Researcher: A phenylalanine sits in a loop, right beside an aspartate, at the binding site of our target, an SMI1/KNR4 family (SUKH-1) protein from Succinivibrio dextrinosolvens.

The target sequence is MFEEYYKYIRKEHEVKSVEDIWKTGMVFFKNDNIEEKIAKAEKELNFTFPQELKAFYKELGYGFLRQNEDRTYNNMFFPPEEIYDFYTGADFYATDERQEYYPFDGENLIFFEVDCDVFLTMKLKGPDAGSIFYFDDKVASSIKEFIERMKTDYNYYMNM

The starting minibinder, our first reference, is ESIFDLFYKLVRIYNILVYFKKKLEKLGGEPDEELEELIEKVLELLDNLKSKDAPEEFKELVKKFYEFLKKFKEFFKEIFN

Predicted complex (target, then binder):
């Protein structure tokens, strides 16, 4: 499903220095035990990941759409284990007030971090299931559309 | 844990610290010295990810990060009550 992005998957033996990871822009790392992590999140939060998102996680893993050269804010995908941690207040999210702005409602799933207090979400149900939203605005009908539009203009979602 | 897993977690921690820094700035508060120190430690560890000491330094950083999160939650609770 995501074969055109496999070239962005990094392997540890290919990395000679941290600079080989940092400043590459879009990059993915394979996610160990991804089936188990998907199943845990689905079971414990009582929802089903959209099919394209499951394929995305299994084929590409976790990573970044953009990494800033000056190490400012980085645009990152939420993998299933981190979605679980965010909604349950586990690990790094134990006191994160953003949980109040992005509660788990069974319909909207945090998907992607665009700024320190702004997430893009994915619809879980209805005619827009699998579509990506900036608040109430639909900004992509698929993950592939989202990636390709972001590659052209990393701020496109704000001008919809 | 792989070097990629360590890198990704550090960048996630960095993003969270930047969030709190921006939040504190919007409130007109003084820069938090502990927050700035944590940001510097994250950046330092990112620069030294291939060090043999990096996994242990990461564990220490995470402990300090959790202590900071606990304090920062109480701080915001007092201001907005």
């Amino acid at each position: 499903m995501f074969e055109e992005y496999y070239k962005y998957i990094r392997k540890e033996h290919e990395v000679k220095s941290v600079e080989d990871i940092w400043k590459t822009g879009m990059v993915f790392f394979k996610n160990d035990n991804i089936e188990e992590k998907i199943a845990k999140a689905e079971k414990e939060l009582n929802f089903t990941f959209p099919q394209e998102l499951k394929a995305f996680y299994k084929e590409l893993g976790y990573g970044f759409l953009r990494q800033n050269e000056d190490r400012t804010y980085n645009n990152m995908f939420f993998p299933p284990e981190e979605i679980y941690d965010f909604y349950t207040g586990a690990d790094f999210y134990a006191t994160d007030e953003r949980q109040e702005y992005y509660p788990f409602d069974g319909e909207n799933l945090i998907f992607f971090e665009v700024d320190c207090d702004v997430f893009l979400t994915m619809k879980l149900k209805g005619p827009d299931a699998g579509s990506i939203f900036y608040f109430d605005d639909k900004v992509a009908s698929s993950i592939k559309e989202f990636i390709e539009r972001m590659k052209t203009d990393y701020n496109y979602y704000m001008n919809m | 844990e792989s070097i990629f897993d360590l890198f990704y977690k550090l960048v996630r921690i960095y993003n969270i610290l930047v969030y709190f820094k921006k939040k504190l700035e919007k409130l007109g508060g003084e820069p938090d010295e502990e927050l700035e120190e944590l940001i510097e430690k994250v950046l330092e560890l990112l620069d030294n990810l291939k060090s043999k000491d990096a996994p242990e330094e990461f564990k220490e950083l995470v402990k300090k990060f959790y202590e900071f999160l606990k304090k920062f939650k109480e701080f915001f609770k007092e201001i907005f009550n």

Modeller: Its first helix lies across a hydrophobic patch and several acidic residues, and its third also meets that phenylalanine, target Phe92. All structures and outcomes here are computed, not measured.

Researcher: Binder Asn15 touches target Tyr73 and hydrogen-bonds to the Asn74 backbone, while binder Lys22 pairs with Asp115 and touches Cys116. How does Asn15Asp + Lys22Arg affect binding strength?

Modeller: Predicted binding is about the same, so the reference stays. Asp15 sits near the like-charged target Glu113, and Arg22 has no lasting partner, which suggests the old contacts are dispensable.

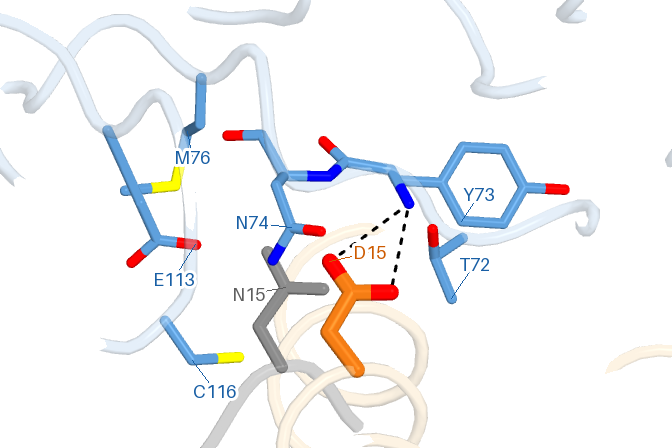
Asn15Asp is shown with the old side chain gray, the new one orange, and target residues including Tyr73, Asn74 and Glu113 blue. Dashes in these pictures mark polar contacts in a single prediction; the text counts only contacts that most of the models share.

Researcher: Binder Arg12 forms salt bridges with target Glu82 and Glu113 and lies against Met76 and Phe78. Would changing it along with Asn15, as Arg12Leu + Asn15Phe, make the binder better?

Modeller: Probably not; it looks far worse. Leu12 touches target Met76 and Phe92, while Phe15 reaches Val18, Ile21 and Phe64 in a shifted pose. Lost charge pairing and added bulk could both contribute.

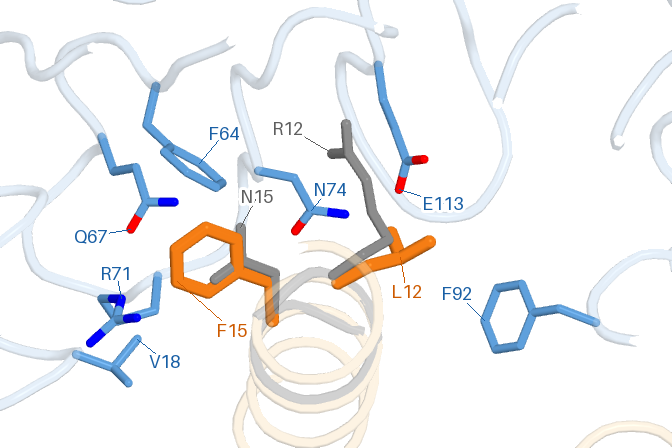
Arg12Leu + Asn15Phe is shown near target Phe64, Phe92 and Glu113, with the old binder laid onto the new pose.

Researcher: Binder Val11 touches target Trp22, Phe64, Asn74 and Met76, and binder Lys73 touches Thr95. Is Val11Ile + Lys73Gly good or bad for binding?

Modeller: Good, by prediction, and this candidate becomes the reference. Ile11 nestles against target Phe64, Tyr73 and Met76, while Gly73 only grazes Thr95. The extra carbon in isoleucine may suit the hydrophobic patch, though neither edit is tested alone.

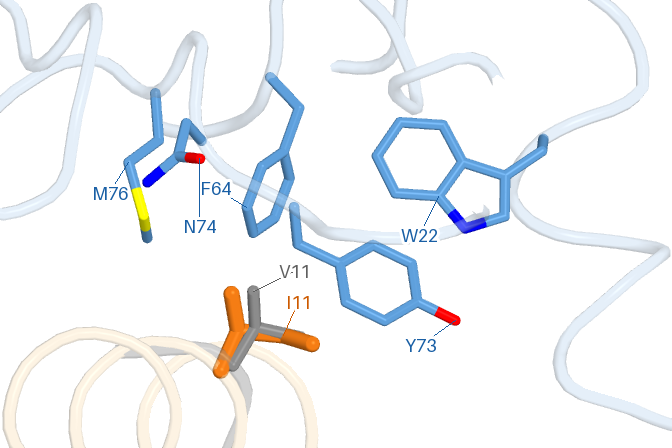
Val11Ile is shown among target Trp22, Phe64, Tyr73 and Met76.

Researcher: Binder Ile3 touches target Glu12. Binder Tyr19 hydrogen-bonds to Glu97 and rests on Arg98, Cys116 and Asp117. If I introduce Ile3Lys + Tyr19His, does binding go down?

Modeller: Yes, predicted binding drops sharply. Lys3 still touches target Glu12, and His19 hydrogen-bonds to Asp117 but loses Glu97 and Arg98. Binder Lys22 also loses its bridge to Asp115. Either edit could be responsible.

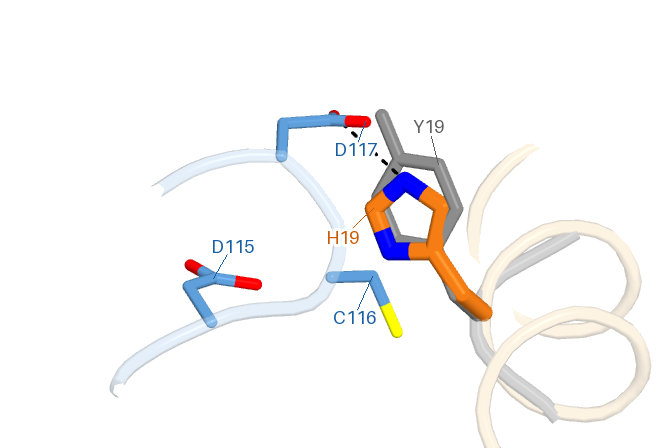
Tyr19His is shown near target Asp115, Cys116 and Asp117, with the old binder laid onto the new pose.

Researcher: Binder Ile11 sits in the hydrophobic patch, Ile13 on target Phe92, and Tyr19 by target Glu97. With Ile11Phe + Ile13Val + Tyr19Arg, should we expect improvement?

Modeller: No, expect a large decline. Phe11 reaches target Trp22 and Arg71, Val13 keeps Phe92, and Arg19 pairs with Asp96, Glu97 and Asp117. These favorable-looking contacts don't explain the result, although repulsion between Arg19 and target Arg98 may contribute.

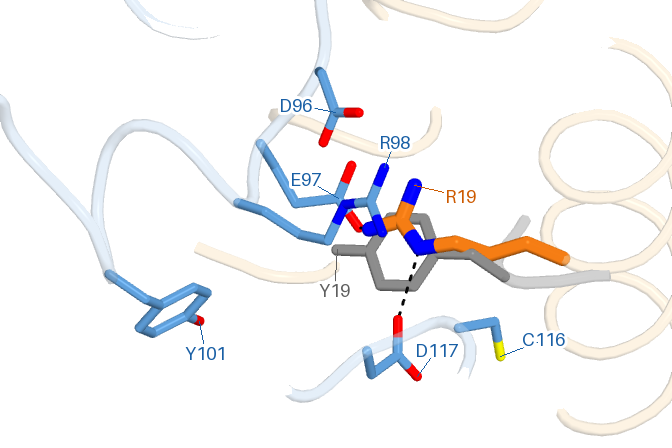
Tyr19Arg is shown with target Asp96, Glu97, Arg98 and Asp117.

Researcher: Binder Phe4 touches target Arg10, Lys11, Glu12, Val15, Ile21 and Phe29, while binder Lys70 and Phe80 have no stable contacts with the target. What is the impact of Phe4Val + Lys70Pro + Phe80Arg?

Modeller: Predicted binding strength increases, making this the new reference. Val4 fits against target Glu12, Val15, Phe29 and Tyr62, Pro70 stays unengaged, and Arg80 forms salt bridges with Glu97 and Glu100. The new charge pairs or the smaller side chain at position 4 may account for the gain.

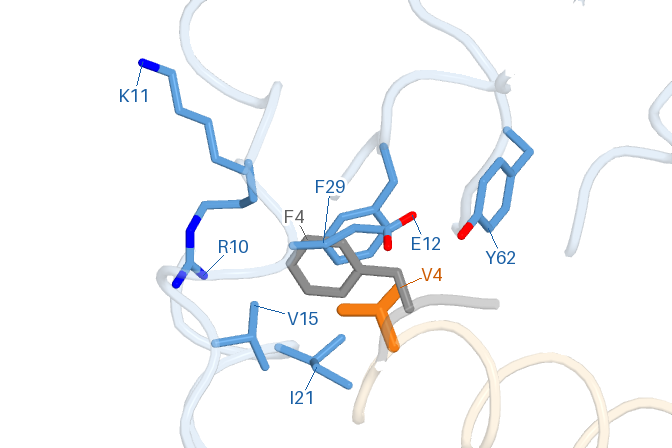
Phe4Val is shown with target Glu12, Val15, Phe29 and Tyr62.

Researcher: Binder Ile3 now touches target Lys16, and binder Arg12 still bridges Glu82 and Glu113. Would Ile3Lys + Arg12Lys make the binder better?

Modeller: Probably not; it looks much worse. Lys3 moves to target Glu12, and Lys12 trades both bridges for one with Asp91. Ile3Lys has now appeared in two large declines, which casts suspicion on it without isolating it.

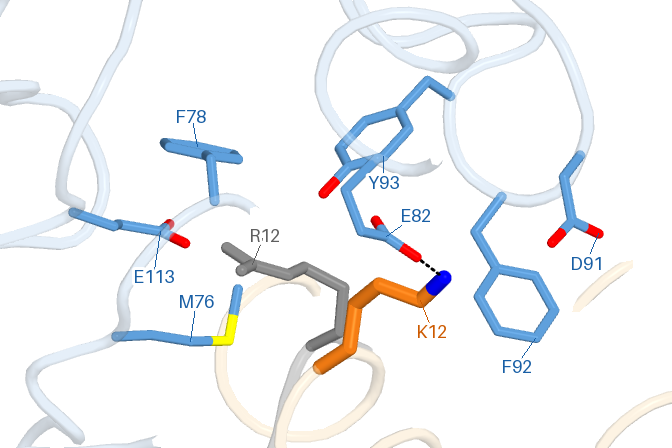
Arg12Lys is shown with target Glu82, Asp91, Phe92 and Glu113.

Researcher: Binder Tyr8 lies among target Tyr62, Phe64, Met76, Pro79 and Glu82. Binder Leu46 and Lys50 touch target Tyr73 and Ser17, respectively. Good or bad for binding: Tyr8Phe + Leu46Pro + Lys50Leu?

Modeller: Very bad, in the prediction. Phe8 gains target Phe29 but loses Phe64, Pro79 and Glu82. Pro46 loses contact, and Leu50 only brushes target Val15. The missing hydroxyl may matter, and proline may disrupt the second helix.

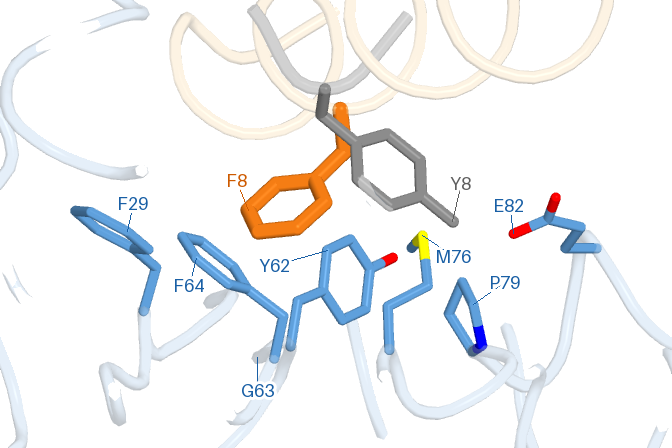
Tyr8Phe is shown with target Phe29, Tyr62, Met76 and Glu82.

Researcher: Binder Phe7 presses against target Val18, Ile21, Trp22 and Phe64, while the binder's own Val18 hardly reaches Cys116. If I introduce Phe7Val + Val18Met, does binding go down?

Modeller: Yes, modelled binding drops steeply, and the pose moves. Val7 keeps only target Ile21, and Met18 meets Thr72. Valine is probably too small to fill the ring's place, though the methionine may share the blame.

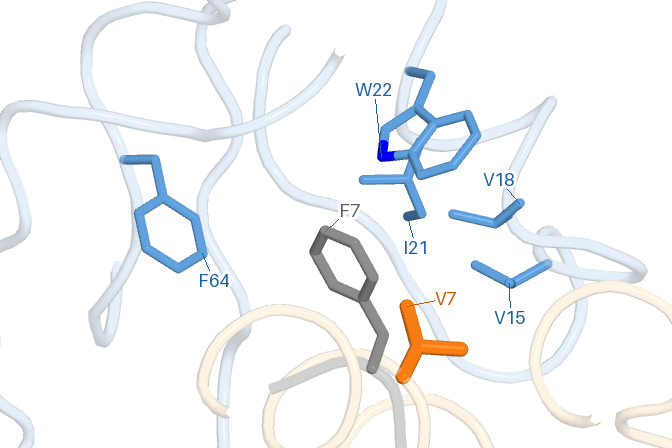
Phe7Val is shown with target Val18, Ile21, Trp22 and Phe64.

Researcher: Binder Asn15 now hydrogen-bonds to the target Tyr73 backbone and touches Glu113, and binder Tyr19 still bonds to Glu97. Should we expect improvement from Asn15Ala + Tyr19His?

Modeller: No, expect no meaningful change. Ala15 touches target Cys116, and His19 hydrogen-bonds to both Glu97 and Asp117. Histidine is tolerated in this setting, perhaps because it keeps the Glu97 bond it lost earlier.

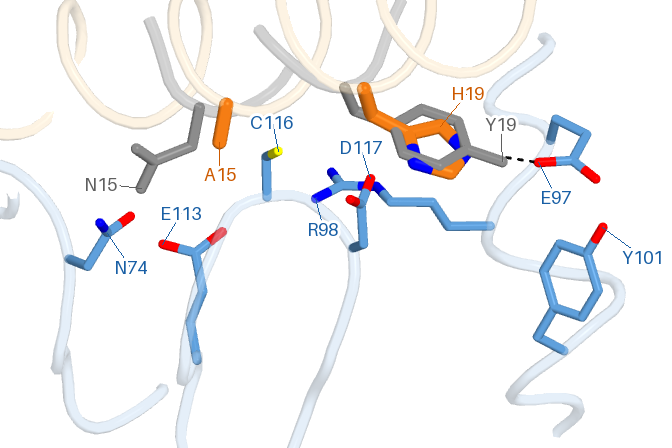
Asn15Ala + Tyr19His is shown with target Glu97, Glu113, Cys116 and Asp117.

Researcher: Binder Tyr8 and Arg12 both contact target Met76 and Glu82. What does Tyr8Trp + Arg12Lys do to binding strength?

Modeller: It is predicted to be essentially unaffected, so the reference stays. Trp8 covers the tyrosine's site and hydrogen-bonds to target Glu82, while Lys12 bridges Glu82 and Glu113. Both seem to preserve the original chemistry.

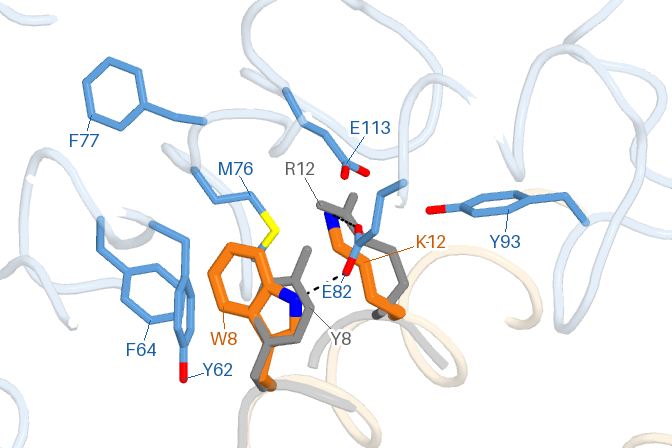
Tyr8Trp + Arg12Lys is shown with target Tyr62, Met76, Glu82 and Glu113.

Researcher: Binder Ile16 rests on target Phe92 and Tyr93. Would Tyr8Trp + Arg12Lys + Ile16Leu improve on the reference?

Modeller: Probably not; it looks worse. Leu16 keeps target Phe92 but swaps Tyr93 for Asp96, and Lys12 pairs with Glu82 and Asp91, leaving Glu113. Only Ile16Leu separates this from the previous candidate, so isoleucine's shape seems to fit better, at least alongside those two edits.

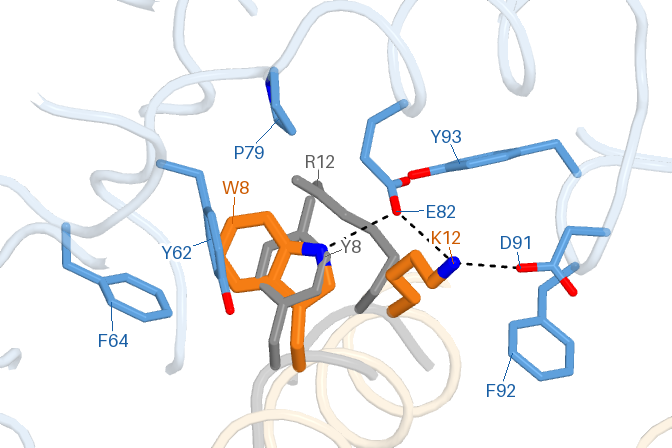
Tyr8Trp + Arg12Lys is shown with target Glu82, Asp91, Phe92 and Tyr93.

Researcher: Binder Val4 touches target Glu12, Val15, Phe29 and Tyr62. Binder Asn15 bonds to the target Tyr73 backbone, and binder Lys23 pairs with Glu97. Is Val4Ile + Asn15Lys + Lys23Tyr good or bad for binding?

Modeller: Very bad, as modelled. Ile4 loses target Tyr62, Tyr23 finds no lasting partner, and Lys15 bonds to the target Asn74 and Val114 backbones. As with binder Phe15, the pose shifts, hinting that large side chains fit poorly there.

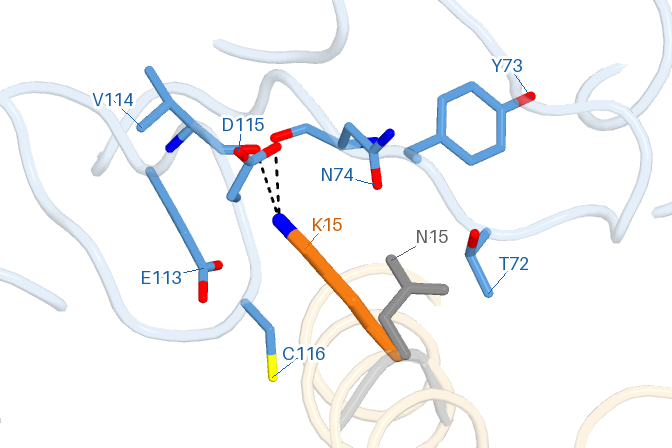
Asn15Lys is shown near target Asn74, Val114 and Asp115, with the old binder laid onto the new pose.

Researcher: Binder Tyr8 sits by target Tyr62 and Met76, Ile13 on target Phe92, and Tyr19 by target Glu97. If I introduce Tyr8Gln + Ile13Arg + Tyr19His, does binding go down?

Modeller: Yes, predicted binding falls a long way. No reliable pose emerges, so contacts cannot explain it, though losing hydrophobic surface at positions 8 and 13 is a plausible cause.

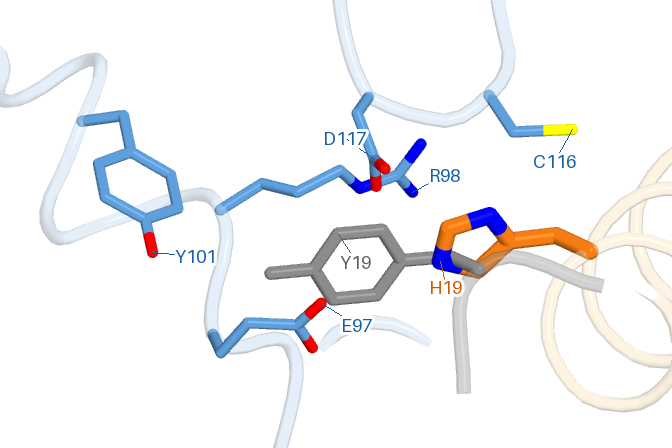
Tyr19His is shown with target Glu97, Arg98, Cys116 and Asp117.

Researcher: Binder Lys9 lies against target Phe92, and binder Phe76 against Glu97. Should we expect improvement from Lys9Asn + Phe76Leu?

Modeller: No, expect a decline. Asn9 scarcely reaches target Phe92, while Leu76 still touches Glu97. Lysine's long aliphatic stem may cover the ring better, though losing the binder's phenylalanine could also matter.

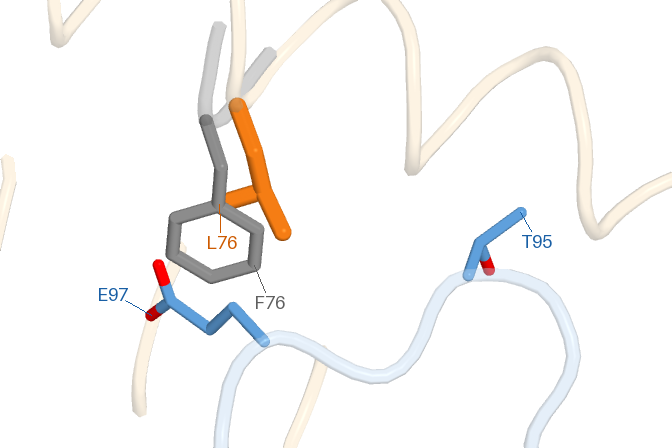
Phe76Leu is shown with target Thr95 and Glu97.

Researcher: Which design comes out best?

Modeller: The one carrying Phe4Val + Val11Ile + Lys70Pro + Lys73Gly + Phe80Arg, predicted to be far better than the start: ESIVDLFYKLIRIYNILVYFKKKLEKLGGEPDEELEELIEKVLELLDNLKSKDAPEEFKELVKKFYEFLPKFGEFFKEIRN

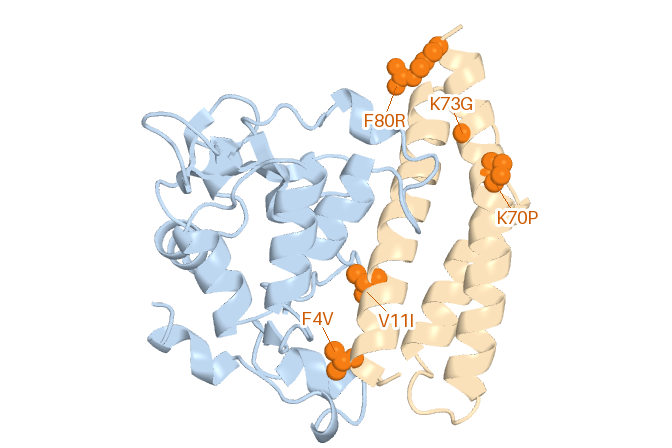
The final complex shows the target pale blue, the binder pale orange, and side chains that differ from the start as orange spheres.

Researcher: What does this target want from a binder?

Modeller: The predictions favor a first helix with valine at 4, phenylalanine at 7, tyrosine or tryptophan at 8 and isoleucine at 11 over the hydrophobic patch, and binder Lys9, Ile13 and Ile16 around target Phe92. They favor a positive residue at 12 reaching target Glu82 and Glu113, a hydrogen-bonding ring at 19, and arginine at 80 facing Glu97 and Glu100. They disfavor lysine at 3, bulk at 15, leucine at 16, proline at 46 and losing the rings at 7 or 8, although nearly all of this rests on combined edits.